Reshaping a nanobody against the mono-oxygenase ydhR

The target, ydhR from Pseudomonadota: MQDTPLFTEIVAFAIPQGMSRDEVLAAYAASAPIWREHPELIRKNYLLDLDGRRGGGVYLWRSRAAAVEAHGPAFRARINAAFGAEPAISIFETPLIVDNAPVPA

The starting nanobody: QVQLVESGGGLVQPGGSLRLSCAASGFTFFVYIMNWVRQPPGKGLEWVSGITGIRLTATYADSVEGRFTIIRDNDKKMVYLQMTSLKTEDTAVYYCARENLFGPNTSMGAIDVEGQGTQVTVSS

This is the structural model for those sequences.
Amino acid sequence: MQDTPLFTEIVAFAIPQGMSRDEVLAAYAASAPIWREHPELIRKNYLLDLDGRRGGGVYLWRSRAAAVEAHGPAFRARINAAFGAEPAISIFETPLIVDNAPVPA
Amino acid sequence: QVQLVESGGGLVQPGGSLRLSCAASGFTFFVYIMNWVRQPPGKGLEWVSGITGIRLTATYADSVEGRFTIIRDNDKKMVYLQMTSLKTEDTAVYYCARENLFGPNTSMGAIDVEGQGTQVTVSS
């Protein structure tokens, strides 16, 4: 069994006025294929609050270095240019996972 | 099918002006950052300029700032590059490329070159 620790990263950002919920969801959908192929990423939950004013992602990573690289200065600058504010990013070690998803047959 | 079709290139004299166009189709245009990248003869790709989809925030490489203007029309799904004060070192094939807004950080961002490009030649 692998003993390498996993990491949870939380990325949060304010959605600018004038960007609708459907537009945010379209942008999320556009990014999904790239993240689906990322070898270090185990899972990404896309987030959108109920009023559509904040969004983000919760990432489960195989390594902290991969998380830091994926959301480095160019990513932060890109979000700042597009949204007018930098995203908030937090990284946590993930010592335990409870996963109730059905196991495939 | 995703398509990016560049046009408007040509032969111009130093100091001249040229306007490049990029017609986009087959994807949700406004959610992507749109970029111009160029490939000078015998060299690799070089980022030139980018513009965001909603706030229309434009950025430029140091070598072109003040001379080039990137323009975007979300209704027509068009990107333009207005070039002025052209120099011989601006000679290159120019590509329009989309960049994923929420993709991971990479050296060229999440930029994919997908079109044929348009040749710009600045020569006496």

The site is mostly helical. One side runs from target E23 to W35, the other from target E69 to F83, and among their many alanines and aromatic rings sits the positively charged R78. The nanobody reaches it with all three binding loops, the third supplying binder E99 through N105. Numbering is sequential along each chain and follows no antibody scheme.

All structures and outcomes here are computed, and none has been checked by experiment. Each variant is built on the best design so far, the incumbent, and its mutations are kept only if it ranks higher.

L101F enlarges a third-loop leucine that touches target F83 and hydrogen-bonds through its backbone to R78. The variant ranks far lower. The ring keeps these contacts and leans on R78, but binder R55 loses its hydrogen bond to target A81, so the extra bulk may disturb the neighbouring loop.

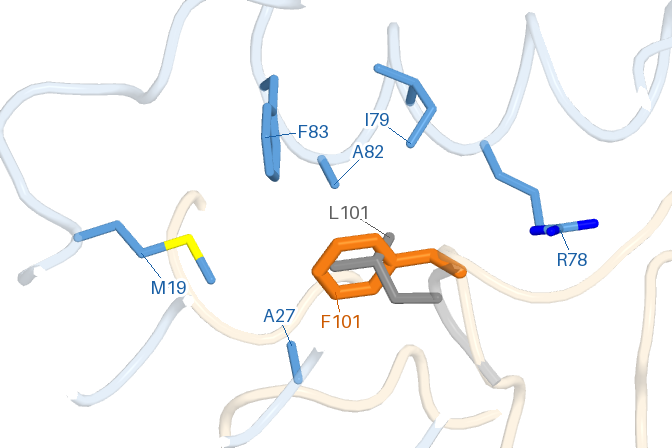
L101F near target R78, I79, A82 and F83, with the old side chain gray, the new one orange and target residues blue. These views use one predicted model apiece and draw its polar contacts as dashes; the discussion ignores those that don't recur across predictions.

F102I and P104M come together. Binder F102 nestles among target F13, A27, Y28, I79 and F83, while binder P104 lies against target I34, W35 and A70. Predicted binding is sharply reduced. The nanobody can no longer be placed reliably, and this variant alone cannot show which mutation is responsible.

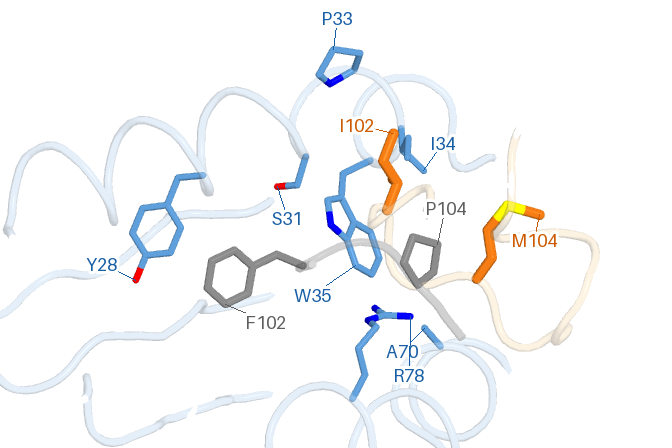
F102I and P104M laid onto the earlier design's pose, near target Y28, I34, W35 and A70.

P104W puts the largest side chain in place of that proline beside target I34, W35 and A70. It ranks about level with the incumbent. Tryptophan keeps those neighbours and reaches target H38, which suggests spare room but little reward for filling it.

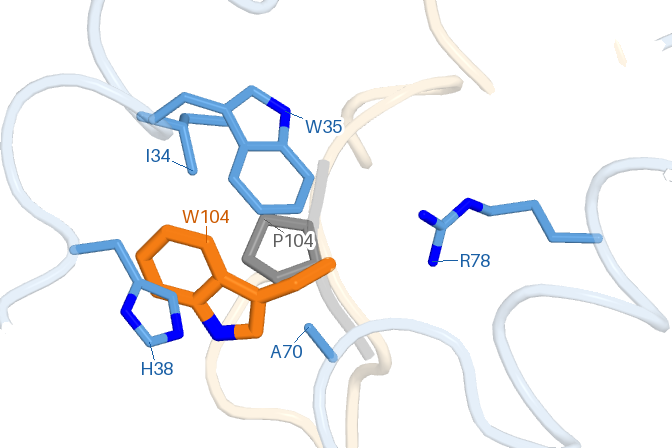
P104W beside target I34, W35, H38 and A70.

V31Y and E99Y replace a first-loop valine touching target A26 and A27 and a third-loop glutamate salt-bridged to target R78. The pair scores far below the incumbent, with no dependable binding position. Crowding at 31 and loss of the charge pair at 99 are both plausible causes.

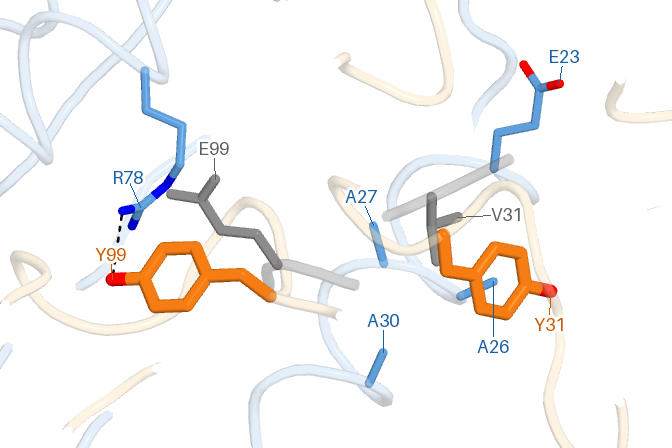
V31Y and E99Y with target A26, A27, A30 and R78.

P104M now appears alone, again changing the contact with target I34, W35 and A70. Predicted binding is essentially unchanged. Methionine trades target A70 for H38, and its backbone bonds to R78. This points to F102I as the likely problem in the earlier pair, perhaps because isoleucine cannot fill the ring's space.

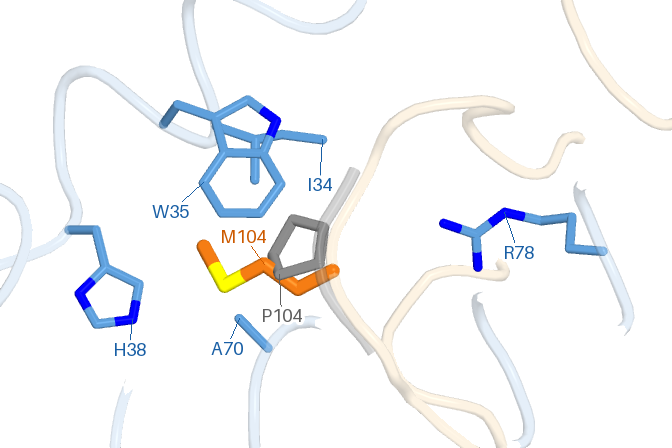
P104M beside target I34, W35, H38 and R78.

N100P and N105D alter two third-loop asparagines. Binder N100 touches target S31 and I34 and hydrogen-bonds to A30 and R78; binder N105 bonds to the target backbone at E69, A70, A74 and F75. The modelled interface improves, and both mutations are carried forward.

Proline gives up the hydrogen bonds, rests against target A30, S31 and I34, and may stiffen the loop. Aspartate keeps the backbone link to target A70 and bonds to the backbone of G72, A74 and F75. These lie around the start of a helix, where exposed NH groups often welcome a negative charge. Either mutation, or both, could account for the gain.

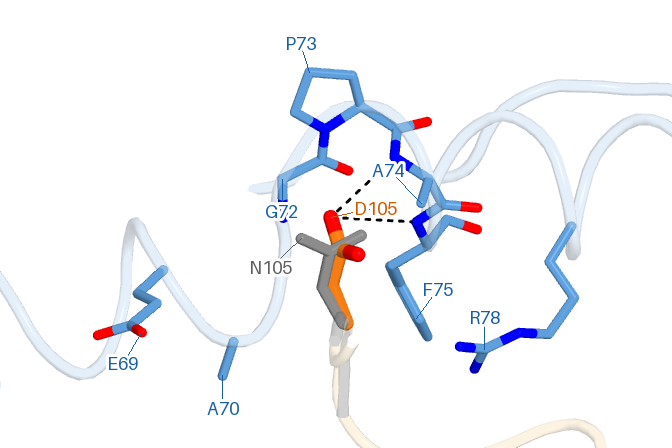
N105D with target A70, G72, A74 and F75.

F102W enlarges the ring held among target F13, A27, Y28, I79 and F83. It underperforms badly in silico. Tryptophan retains all those neighbours and adds target F75, so the contacts there do not explain the drop. The pocket may simply be too tight.

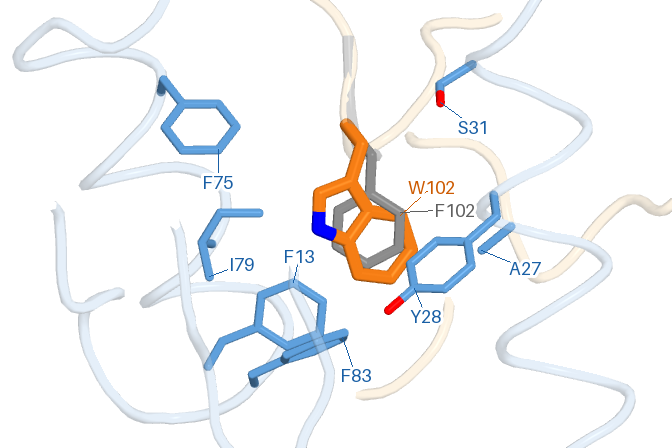
F102W among target F13, Y28, F75, I79 and F83.

V31A and F102Y trim the valine, now touching target E23, A26 and A27, and add a hydroxyl to the ring in that same pocket. This variant ranks lower. Alanine reaches only target A26, and tyrosine loses target A27 and F83. A thinner contact or an awkwardly buried hydroxyl could be the cost.

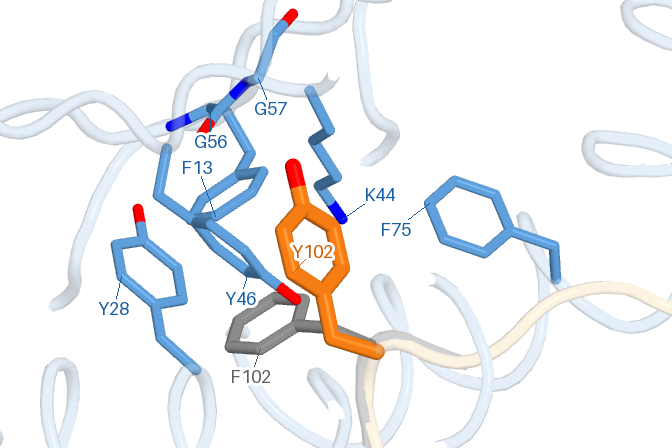
F102Y with target F13, Y28, K44 and F75.

L101E puts a charge on a leucine that, in the incumbent, sits against target R78, I79, A82 and F83. Predicted binding is reduced. The backbone bond to R78 survives, but the side chain touches only A82. Despite the nearby arginine, this patch seems to prefer hydrocarbon.

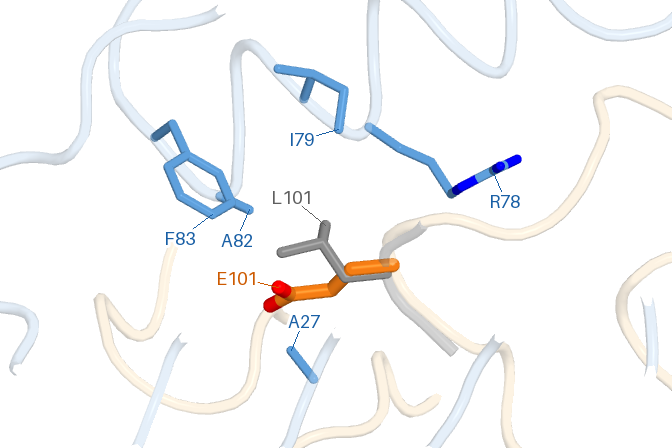
L101E near target R78, I79, A82 and F83.

F30R swaps a first-loop phenylalanine lying against target E23 for arginine. The variant scores above the incumbent and replaces it. Arginine forms a salt bridge with E23 and a hydrogen bond to the backbone of target G18, probably a better match for this acidic spot than a nonpolar ring.

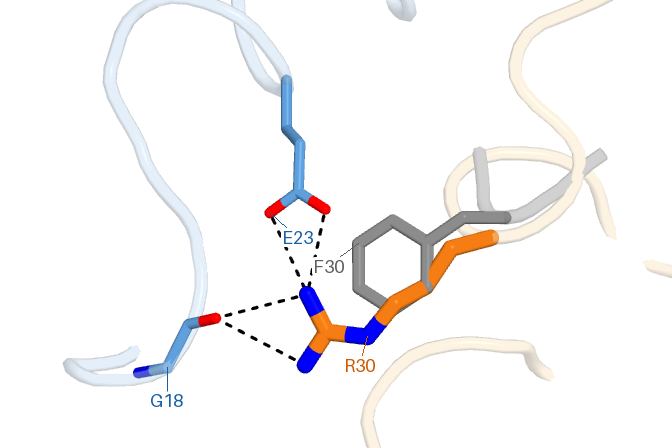
F30R with target G18 and E23.

In the second loop, R55Y replaces an arginine that touches target A82, F83 and G84. The ranking hardly moves. Tyrosine covers the same residues plus target P16, suggesting that positive charge is dispensable here.

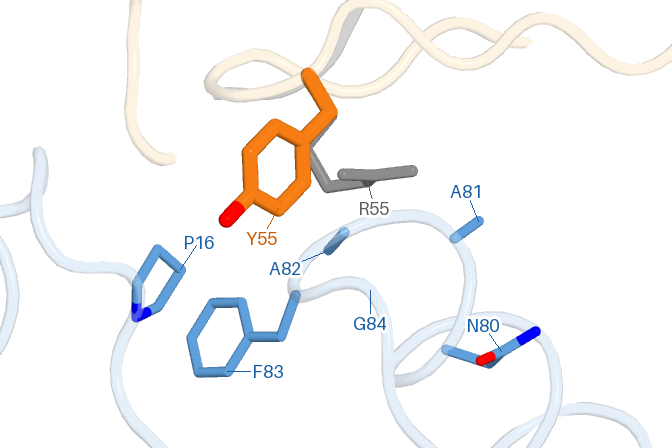
R55Y near target P16, A82, F83 and G84.

G103S adds a small side chain to a glycine whose backbone bonds to target R78. Predicted binding is about the same. Serine makes its own hydrogen bond to R78 as well, which may only repay the cost of shedding water.

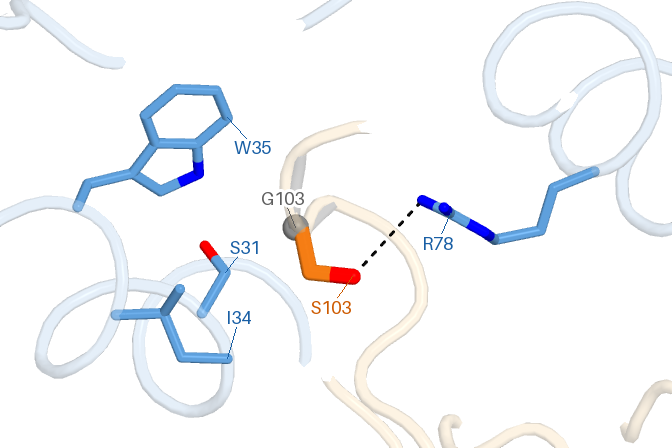
G103S with target S31, I34, W35 and R78.

G109Q changes a third-loop glycine that has no lasting contact with the target. The modelled interface holds steady. Glutamine finds no regular partner either, the likely reason it makes no difference.

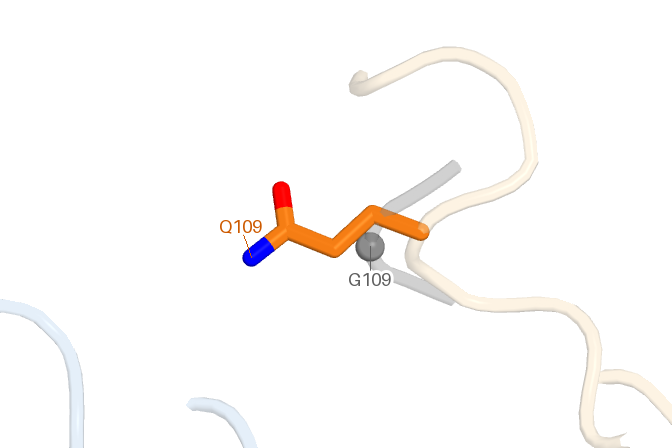
G109Q, with no target residue close enough to draw.

Next door, A110N lengthens an alanine that only grazes target I34. It outperforms the incumbent in silico and is kept. Asparagine settles against I34 with no hydrogen bond to the target, so the benefit may come from its longer reach.

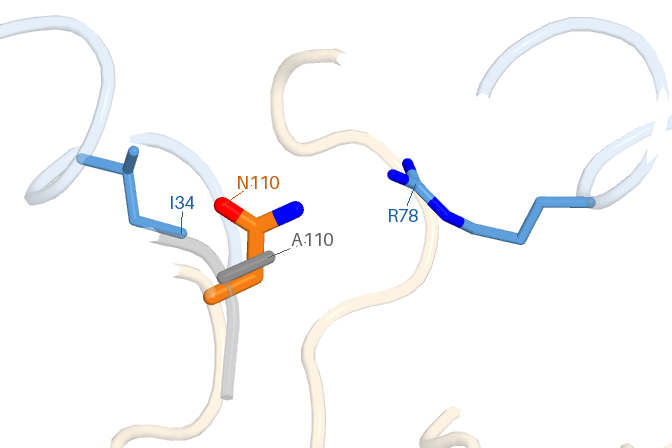
A110N with target I34 and R78.

R55T and P100Y change two loops at once. Binder R55 bonds to the backbone of target A81 and touches A82, F83 and G84; binder P100 rests on target A30, S31 and I34. The modelled interface deteriorates. Threonine keeps the hydrogen bond but loses target A82 and G84, while tyrosine loses S31. Either could loosen the fit.

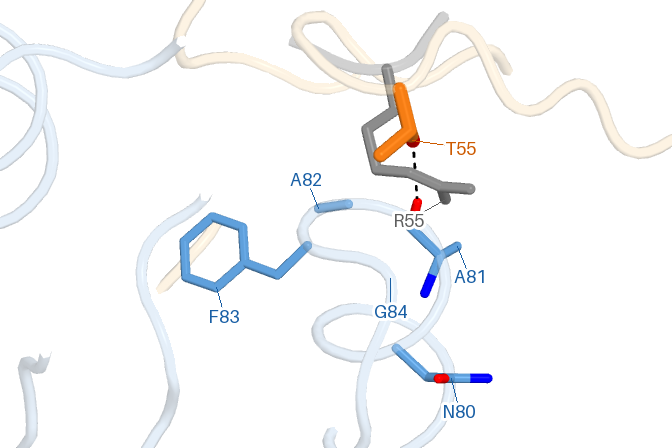
R55T near target A81, A82, F83 and G84.

L101D places a short acid where leucine meets target R78, I79, A82 and F83. It scores below the incumbent. Aspartate keeps the backbone bond to R78 but otherwise touches only F83. As with glutamate, lost nonpolar contact is the probable cause.

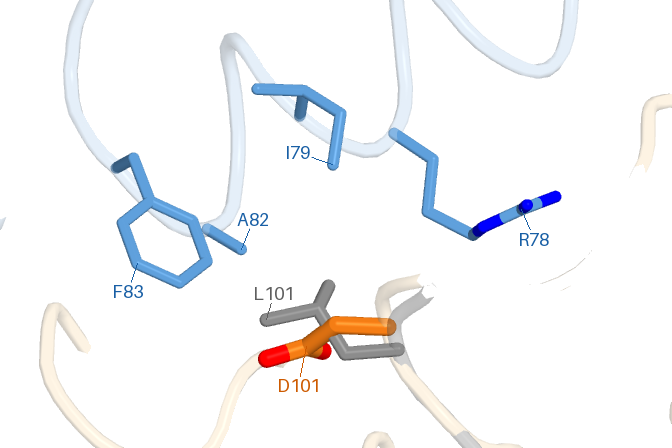
L101D near target R78, I79, A82 and F83.

P100S exchanges the proline against target A30, S31 and I34 for a more flexible residue. The variant ranks lower. Serine merely brushes that surface, binder P104 loses a backbone bond to target R78, and binder N110 slips off target I34. Proline thus appears to support the wider loop as well as its own contacts.

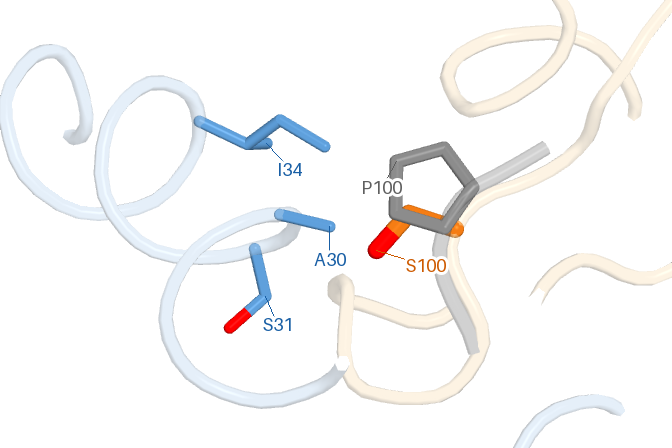
P100S with target A30, S31 and I34.

P104L replaces the proline that touches target I34, W35 and A70 and bonds through its backbone to R78. Predicted binding is effectively unchanged. Leucine preserves all of this and adds target H38, further evidence of a tolerant position.

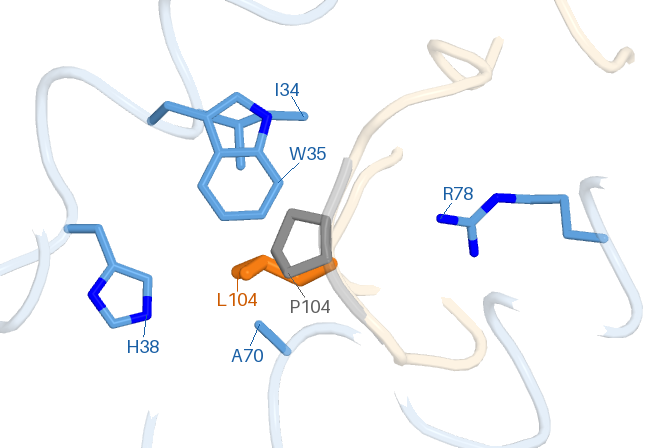
P104L beside target I34, W35, H38 and A70.

The best design overall carries F30R, N100P, N105D and A110N. It ranks far higher than the start, and its interface is predicted with confidence.

Its sequence: QVQLVESGGGLVQPGGSLRLSCAASGFTFRVYIMNWVRQPPGKGLEWVSGITGIRLTATYADSVEGRFTIIRDNDKKMVYLQMTSLKTEDTAVYYCAREPLFGPDTSMGNIDVEGQGTQVTVSS

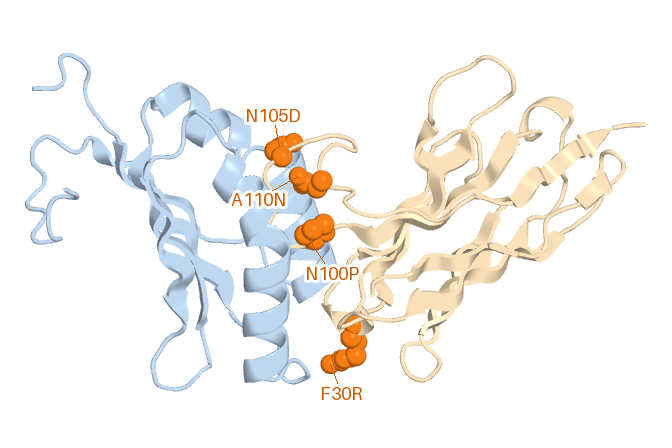
The whole final complex, with the target pale blue, the binder pale orange and the side chains that differ from the start as orange spheres.

Against ydhR, the predictions favor a closely fitted nonpolar centre in the third loop. That means leucine at binder 101, against target I79, A82 and F83, and phenylalanine at binder 102, in the pocket lined by target F13 and Y28. Avoid acids or phenylalanine at 101 and tryptophan at 102. Isoleucine and tyrosine at 102 also look unfavorable, though each was seen only alongside another mutation.

Around that centre, the favored binder has proline at 100 and the reach of asparagine at 110, both meeting target I34. Its charges sit where the target offers partners: binder R30 with target E23, binder E99 with target R78, and binder D105 with the target backbone from G72 to F75, although only R30 was tested alone. Binder V31 is also prudent to keep, since both pairs that changed it ranked lower. There is more freedom at binder 104, which accepts large nonpolar side chains, and at 55, 103 and 109, which tolerate tyrosine, serine and glutamine respectively, but none of these swaps improves predicted binding.